User: The surface the binder is to cover is a mostly helical patch on cytochrome b5 from Clostridium, and the binder is a nanobody.

The target sequence, possibly a single domain of the protein, is: MDKKSFLEERYCEINKLKNMLQTYPKEYCSTIIKVMESVCEDITSYLNKGKSKKDKKMRSTDNVFTKEQLSEYDGQNRNKIYIAVDGIVYDVTDKDTWSGGRHYGVAAGKDLTNYFNNCHKNQRDILNKLEIVGRLVD

The starting nanobody is: QVQLVESGGGLVQPGGSLRLSCVDSRSTFKSAMKNWYRQAPGKERELVAALFFRGFALYADSVKGRFTISRDNAKNTVYLQMRDLKPEDTAVYYCNLDHLFSGDPDPWGQGTQVTVSS

The two are predicted to dock like this:
């Protein structure tokens, strides 16, 4: 399993466990946290074998969103539902699978690059059908 | 949509044992979170046991030490081994797996009835 595929699977696991923390009774939280710690340990061990470091540059473009601005488009604070993937902000308001601002427990209004690429591996054709509304800056 | 079929239920005396099972042949079985739920008459469905993809198990307090969730990845089967059964365990038991890739949640199956009475 290559490095990107390994990390993508770990992020998918973390996201599912995070959703379980929000929906499962409180008495189960300690076990869920132990599983999350196990995932994090694997990530740490994997990254210690790989020595790559990445730097990202900020850039400004027209129709830009900060993470704070994007968070308003979650179907709760505003009636539009947006997600960001690979720095591009998409409008998913009219997609039934995002009704109410959620997709299988994953909230809209966030940068979902890792979730989308991990859990929907190489499915960029889905993104081609969505309206682009801007770019995410950090 | 996939509707799983639970099996292994039945009538048993207090202190007895049963092993429930269900099969999910989807290719993502190994990475799925495996759950057993139960619903007694007039009560809400409750989580009984969950098996995370790393082998961590989670149990309702009422069944800890008596029930064991497990799986056989080669047979795509999840199990619930129930020991020291009590009348309070009487319920319909449901298998439900949460696969990591997209799709709507699976519908509930018919379940398998477990009845504990003397």
């Amino acid at each position: 399993m290559d490095k990107k595929s390994f990390l993508e699977e770990r992020y998918c696991e973390i996201n599912k466990l995070k959703n379980m923390l929000q929906t499962y009774p409180k008495e189960y939280c300690s076990t869920i946290i132990k599983v999350m710690e196990s995932v994090c340990e694997d990530i740490t061990s994997y990254l210690n074998k790989g020595k790559s470091k990445k730097d990202k540059k900020m850039r400004s473009t027209d129709n830009v969103f900060t993470k704070e601005q994007l968070s308003e488009y979650d179907g709760q604070n505003r009636n539009k539902i947006y997600i960001a993937v690979d720095g591009i902000v998409y409008d998913v308001t009219d997609k039934d699978t995002w009704s109410g601002g959620r997709h299988y427990g994953v909230a809209a209004g966030k940068d979902l690059t890792n979730y989308f690429n991990n859990c929907h591996k190489n499915q960029r054709d889905i993104l081609n059908k969505l309206e682009i509304v801007g770019r995410l800056v950090d | 949509q996939v509707q799983l079929v639970e099996s292994g239920g039945g009538l048993v005396q207090p202190g007895g044992s049963l092993r429930l099972s269900c099969v999910d042949s989807r290719s993502t079985f190994k990475s799925a979170m495996k759950n057993w739920y139960r619903q007694a008459p007039g009560k809400e469905r409750e989580l009984v046991a969950a098996l995370f993809f790393r082998g961590f198990a989670l149990y309702a307090d009422s069944v800890k030490g008596r029930f064991t969730i497990s799986r056989d990845n080669a047979k795509n089967t999840v199990y619930l081994q129930m020991r020291d059964l009590k009348p309070e365990d009487t319920a319909v038991y449901y298998c439900n797996l949460d696969h990591l890739f997209s799709g709507d949640p699976d519908p509930w199956g018919q379940g398998t009835q477990v009845t504990v009475s003397s």

What does that surface offer, and how should I read the outcomes?

Expert: It mixes charged, aliphatic and aromatic side chains, from about Glu9 to Asp42 of the target. All structures and effects here come from comparing computer predictions, so nothing is measured. Each variant is judged against the parent sequence, the best design up to that point, and the first parent has no reliably modelled position on the target. Residues are numbered sequentially along each chain, without an antibody numbering scheme.

User: What happens with p.Arg54Met and p.Phe56Ser in the nanobody's CDR2?

Expert: The predicted effect is negative. The loop gives up a positive charge and an aromatic ring, but neither design is placed with confidence, so no contact explains the drop.

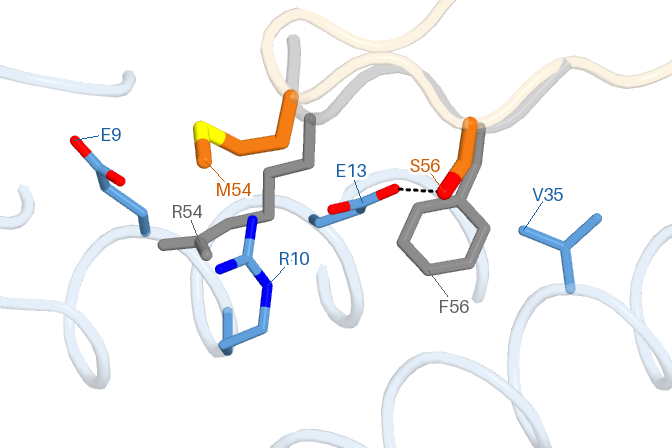
Close-up of p.Arg54Met and p.Phe56Ser near target Glu9, Arg10, Glu13 and Val35, with the old binder laid onto the new pose, old side chains gray, new ones orange and target residues blue. Dashes in these pictures mark polar contacts in a single prediction; the description keeps to bonds found in a majority of the models.

User: And p.Arg54Asn with p.Phe56Tyr?

Expert: This variant comes out about level in the prediction. It also removes the charge, but keeps a ring at 56. That might matter, though position 54 differs too and the placement remains uncertain. The parent sequence stays.

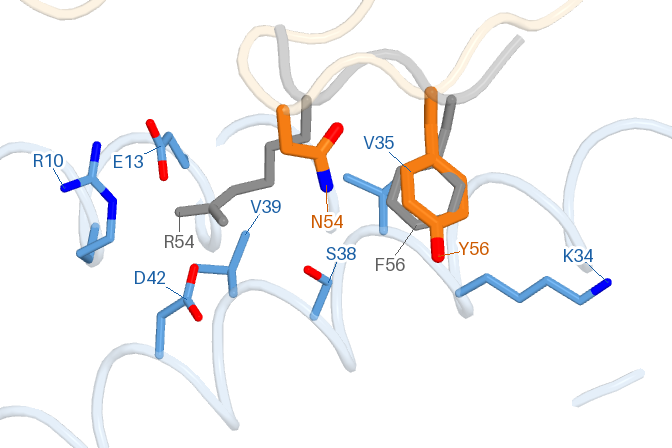
Close-up of p.Arg54Asn and p.Phe56Tyr with target Glu13, Lys34, Val35, Ser38 and Asp42.

User: What about p.Phe52Gln alone?

Expert: It underperforms in silico. A polar amide replaces a hydrophobic ring in CDR2, and since nothing else changes, phenylalanine is the preferred residue of the two. There is no dependable pose to show why.

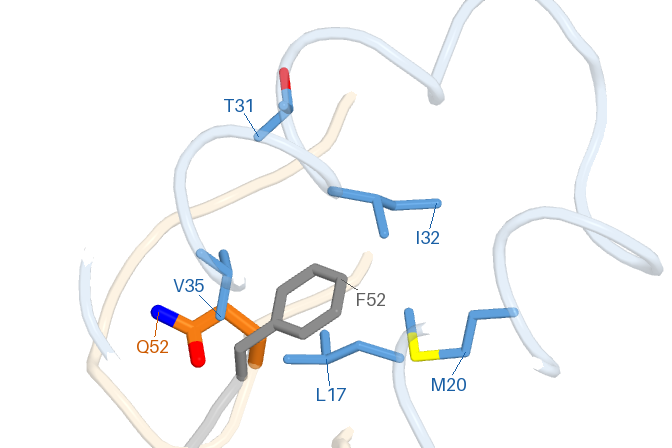
Close-up of p.Phe52Gln with target Leu17, Met20, Thr31, Ile32 and Val35.

User: How does p.Pro105Phe in CDR3 fare?

Expert: The predicted effect is neutral. Exchanging a backbone-constraining proline for a large aromatic residue leaves the nanobody's position unresolved, and the replacement is not kept.

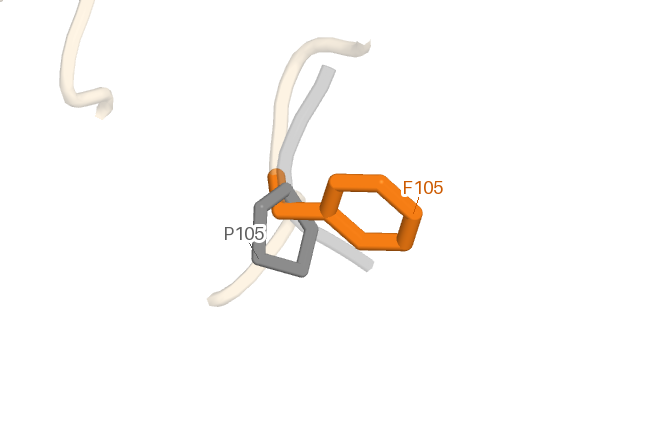
Close-up of p.Pro105Phe, with the old binder laid onto the new pose and no target residue near enough to be drawn.

User: And p.Phe101Trp, in the same loop?

Expert: It performs much like the parent sequence in silico. The larger ring brings no trustworthy docking arrangement, so phenylalanine stays.

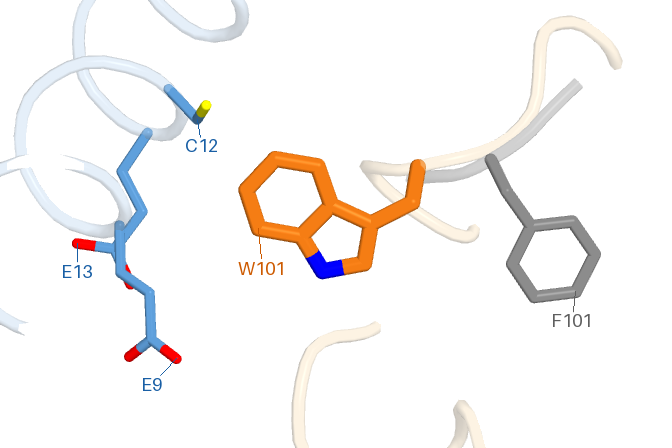
Close-up of p.Phe101Trp with target Glu9, Cys12 and Glu13, the old binder laid onto the new pose.

User: What does p.Leu58Ile do in CDR2?

Expert: The prediction is essentially unchanged. The side chain keeps its size and hydrophobicity and only moves its branch point. The pose is still uncertain, and the starting sequence remains the parent.

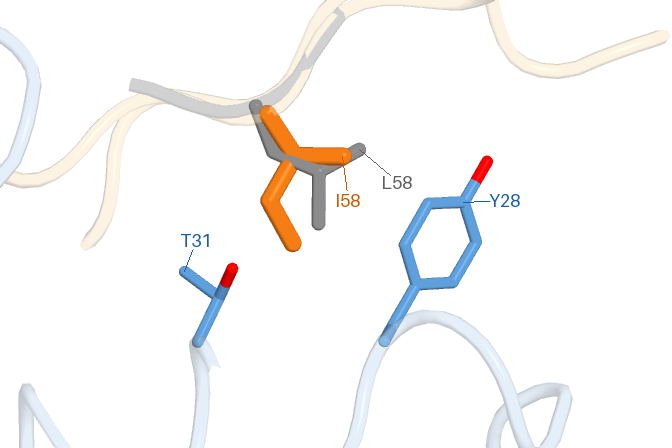
Close-up of p.Leu58Ile with target Tyr28 and Thr31, the old binder laid onto the new pose.

User: What about p.Ser31Lys and p.Met33Tyr in CDR1?

Expert: The variant is predicted to bind more tightly and becomes the parent sequence. There is now a credible pose. The binder's Lys31 forms a salt bridge with target Glu9, although it also lies near the like charge of target Arg10. The binder's Tyr33 hydrogen bonds to target Glu13 and rests against Leu17 and Met20.

Tyrosine plausibly suits this spot because its hydroxyl can serve an acid while its ring covers hydrophobic side chains. The two replacements arrive together, so they share the credit.

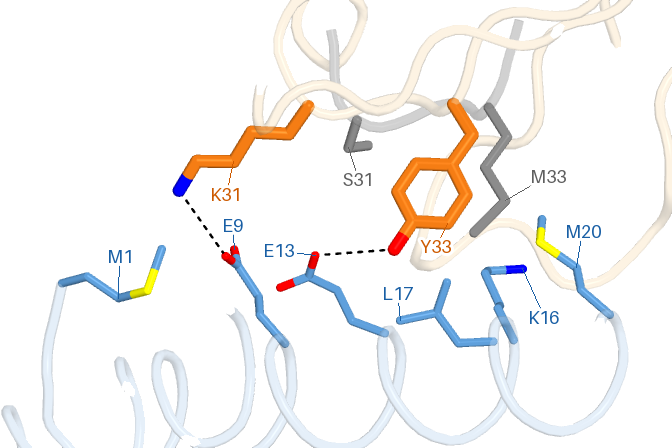
Close-up of p.Ser31Lys and p.Met33Tyr with target Glu9, Glu13, Leu17 and Met20.

User: How do p.Arg54Gly and p.Leu100Lys compare with that parent?

Expert: They come out behind in the prediction. In the parent, the binder's Arg54 makes salt bridges with target Glu13 and Asp42, hydrogen bonds to Ser38 and lies against Val39, with Arg10 as a like-charged neighbor. The binder's Leu100, in CDR3, leans on target Glu13 and Lys16.

The variant loses its well-defined pose. Glycine has no side chain to take over arginine's work, and the new lysine could be repelled by target Lys16, so either replacement may be responsible.

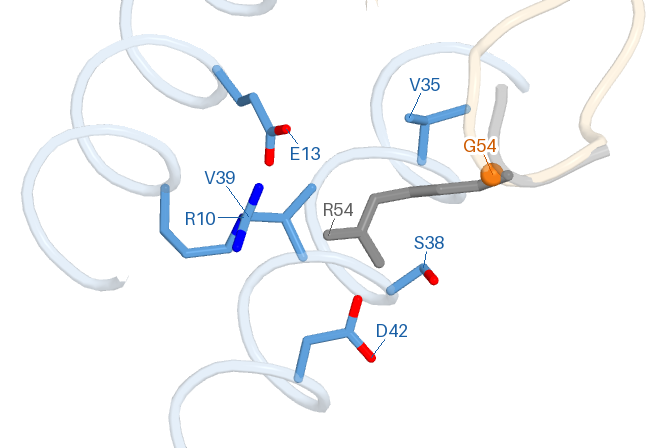
Close-up of p.Arg54Gly with target Arg10, Glu13, Ser38, Val39 and Asp42.

User: And p.Phe53Val with p.Arg54Phe?

Expert: The predicted effect is strongly negative. The parent's Phe53 sits against target Glu13, which Arg54 also engages, and with both replaced the model no longer settles on a placement. Two hydrophobic side chains offer nothing to the target's Glu13 and Asp42 carboxylates, a likely cost, though their separate effects are unknown.

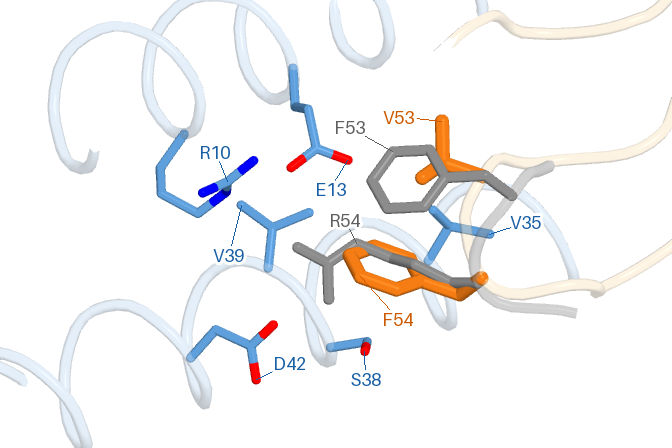
Close-up of p.Phe53Val and p.Arg54Phe with target Arg10, Glu13, Ser38 and Asp42, the variant laid onto the earlier design's pose.

User: What comes of p.Phe53His with p.Leu58Ala?

Expert: This pair outperforms the parent sequence in silico by a wide margin, and both replacements are carried forward. The binder's His53 keeps phenylalanine's contact with target Glu13 and adds a hydrogen bond to it. The binder's Ala58 touches target Tyr28 and Thr31, just as leucine does.

Elsewhere, framework residues Leu47 and Val48 gain backbone hydrogen bonds with target Tyr28, and the binder's Tyr33 now also presses on target Glu13. The binder's Lys31 is no longer close to target Arg10, while its Arg54 loses a hydrogen bond to the backbone of target Ser38. A polar partner for the glutamate may help, and a smaller residue at 58 may let the framework settle closer, but this variant cannot separate the two.

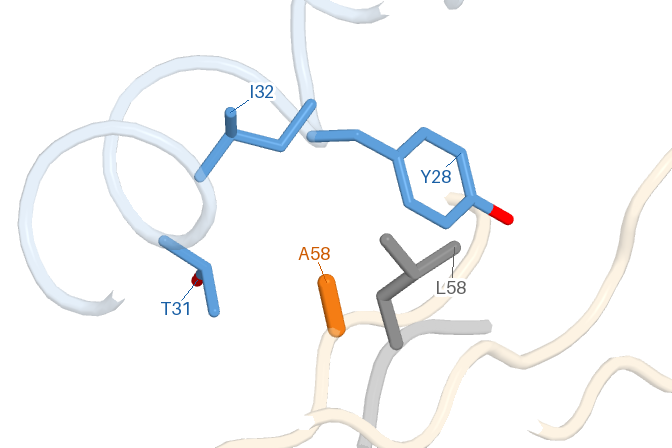
Close-up of p.Leu58Ala with target Tyr28, Thr31 and Ile32.

User: What about p.Tyr59Trp and p.Leu100Arg?

Expert: They come out roughly even with the parent in the prediction and are not kept. Either ring at binder position 59 only grazes target Glu27 and Tyr28. The binder's Arg100 gains a salt bridge with target Glu13, but gives up leucine's contact with Lys16 and approaches the positive Arg10.

The binder's His53 trades its hydrogen bond to target Glu13 for one to Ser38 and touches Val35. Binder Ala57 gains a backbone hydrogen bond with target Thr31, and binder Phe101 leaves target Cys12. Gains and losses seem to cancel, so a new salt bridge need not mean a better design.

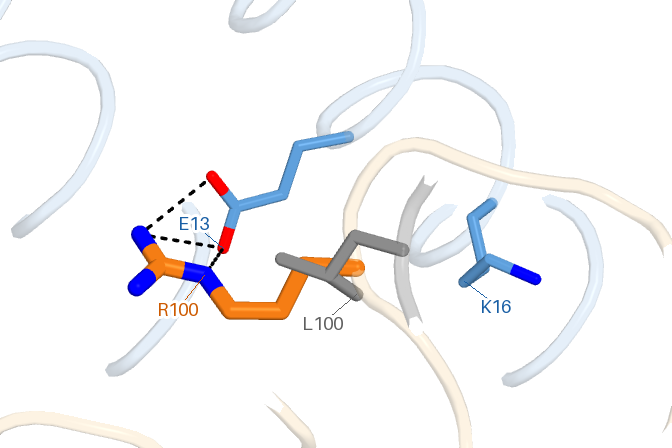
Close-up of p.Leu100Arg with target Glu13 and Lys16, the old binder laid onto the new pose.

User: And p.His53Ser by itself?

Expert: The predicted effect is positive, and this becomes the parent sequence. The binder's Ser53 keeps the hydrogen bond to target Glu13 without histidine's packing against it. Ring contact is therefore dispensable here, and a small hydroxyl may fit more easily around a glutamate that the binder's Tyr33 and Arg54 also engage.

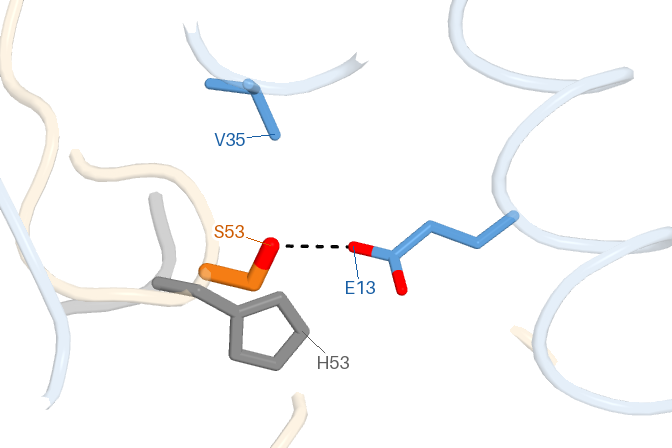
Close-up of p.His53Ser with target Glu13 and Val35, the old binder laid onto the new pose.

User: How does the combination of p.Tyr33Arg and p.Phe56Ser do?

Expert: It is predicted to bind much more weakly. The binder's Arg33 still touches target Met20 and hydrogen bonds to Tyr24, but tyrosine's contacts with Glu13 and Leu17 are gone. The parent's Phe56 lies across target Lys34, Val35 and Ser38, whereas serine only brushes Thr31, Lys34 and Val35.

The binder also loses contacts from Ala50 to target Tyr28, Phe52 to target Ile32 and Ser53 to target Glu13. New ones to target Cys12, Lys16 and Leu17 apparently do not compensate. Removing two rings probably loosens the fit, with neither replacement singled out.

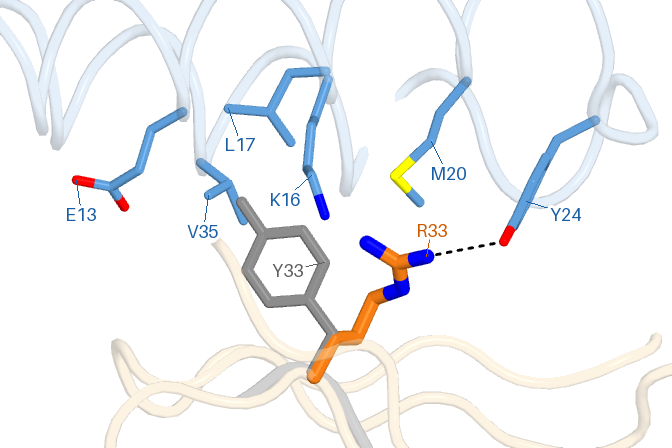
Close-up of p.Tyr33Arg with target Glu13, Leu17, Met20 and Tyr24.

User: What about p.Gly55Pro with p.Phe56Ala?

Expert: This variant underperforms in silico. Binder position 55 has no consistent target contact with either residue, though proline could constrain the loop. Alanine at 56 scarcely reaches target Thr31 and Val35, leaving phenylalanine's patch largely uncovered. The binder's Phe52 picks up target Leu17, but its Lys31 loses the salt bridge with target Glu9.

Every variant that removes the ring at 56 falls behind, which suggests it matters, although each carries a second replacement.

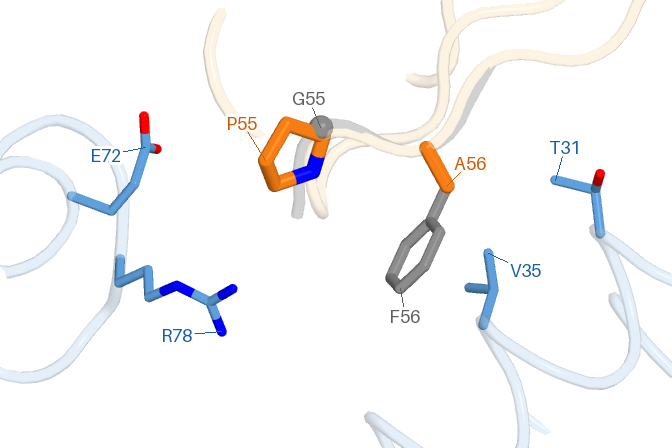
Close-up of p.Gly55Pro and p.Phe56Ala with target Thr31 and Val35, the old binder laid onto the new pose.

User: And p.Ala58Thr?

Expert: It comes out far behind in the prediction. The binder's Thr58 touches the same target residues as alanine, Tyr28 and Thr31, while binder Ala50 loses its contact with that tyrosine. This small shift does not fully explain so large a drop. Extra bulk may be the problem, which would fit the level result between leucine and isoleucine, both of them large.

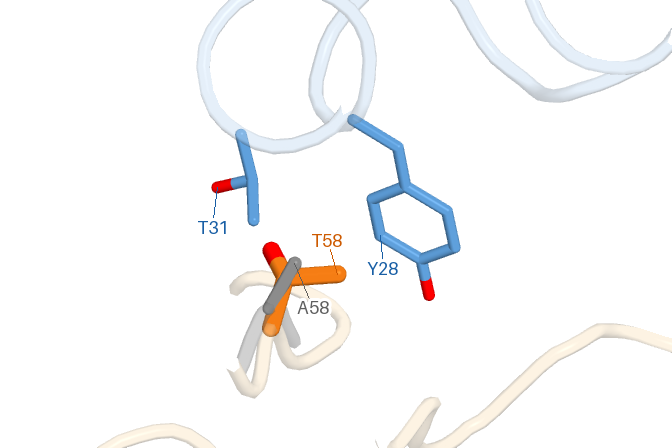
Close-up of p.Ala58Thr with target Tyr28 and Thr31.

User: Which design is best overall?

Expert: It carries p.Ser31Lys, p.Met33Tyr, p.Phe53Ser and p.Leu58Ala. It comes out far ahead of the start in the prediction, with moderate confidence in the modelled interface.

Its sequence is: QVQLVESGGGLVQPGGSLRLSCVDSRSTFKKAYKNWYRQAPGKERELVAALFSRGFAAYADSVKGRFTISRDNAKNTVYLQMRDLKPEDTAVYYCNLDHLFSGDPDPWGQGTQVTVSS

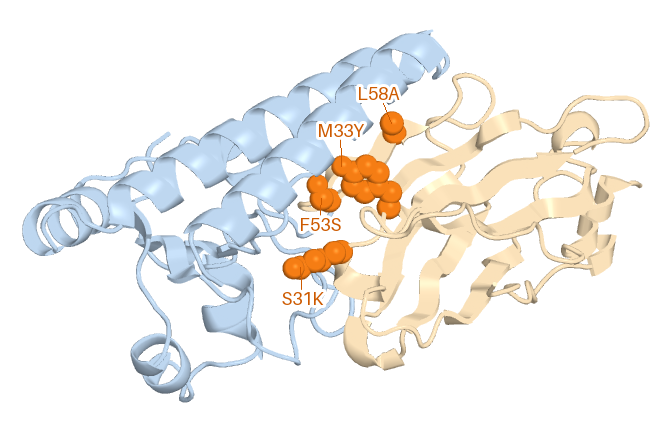
The whole final complex, with the target pale blue, the binder pale orange and side chains that differ from the start as orange spheres.

User: So what does this target want from a binder?

Expert: The predictions favor polar and positive partners for its acids. Target Glu13 is the hub, met by the binder's Tyr33, Ser53 and Arg54, with Leu100 alongside. Binder Arg54 also reaches target Asp42, binder Lys31 pairs with target Glu9, and binder Asp98 with target Lys16.

They favor aromatic rings over the neighboring surface: binder Tyr33 on target Leu17 and Met20, binder Phe52 on target Tyr24, Thr31, Ile32 and Val35, and binder Phe56 on target Lys34, Val35 and Ser38. Near target Tyr28 they favor alanine at binder position 58, with the framework's Leu47, Val48 and Ala60 making backbone hydrogen bonds to that tyrosine.

They argue against glutamine at binder position 52 and threonine at 58, and show no gain from the variants with a positive charge at 100. On the weaker evidence of paired replacements, they also discourage removing the rings at 33 and 56 or giving up arginine at 54.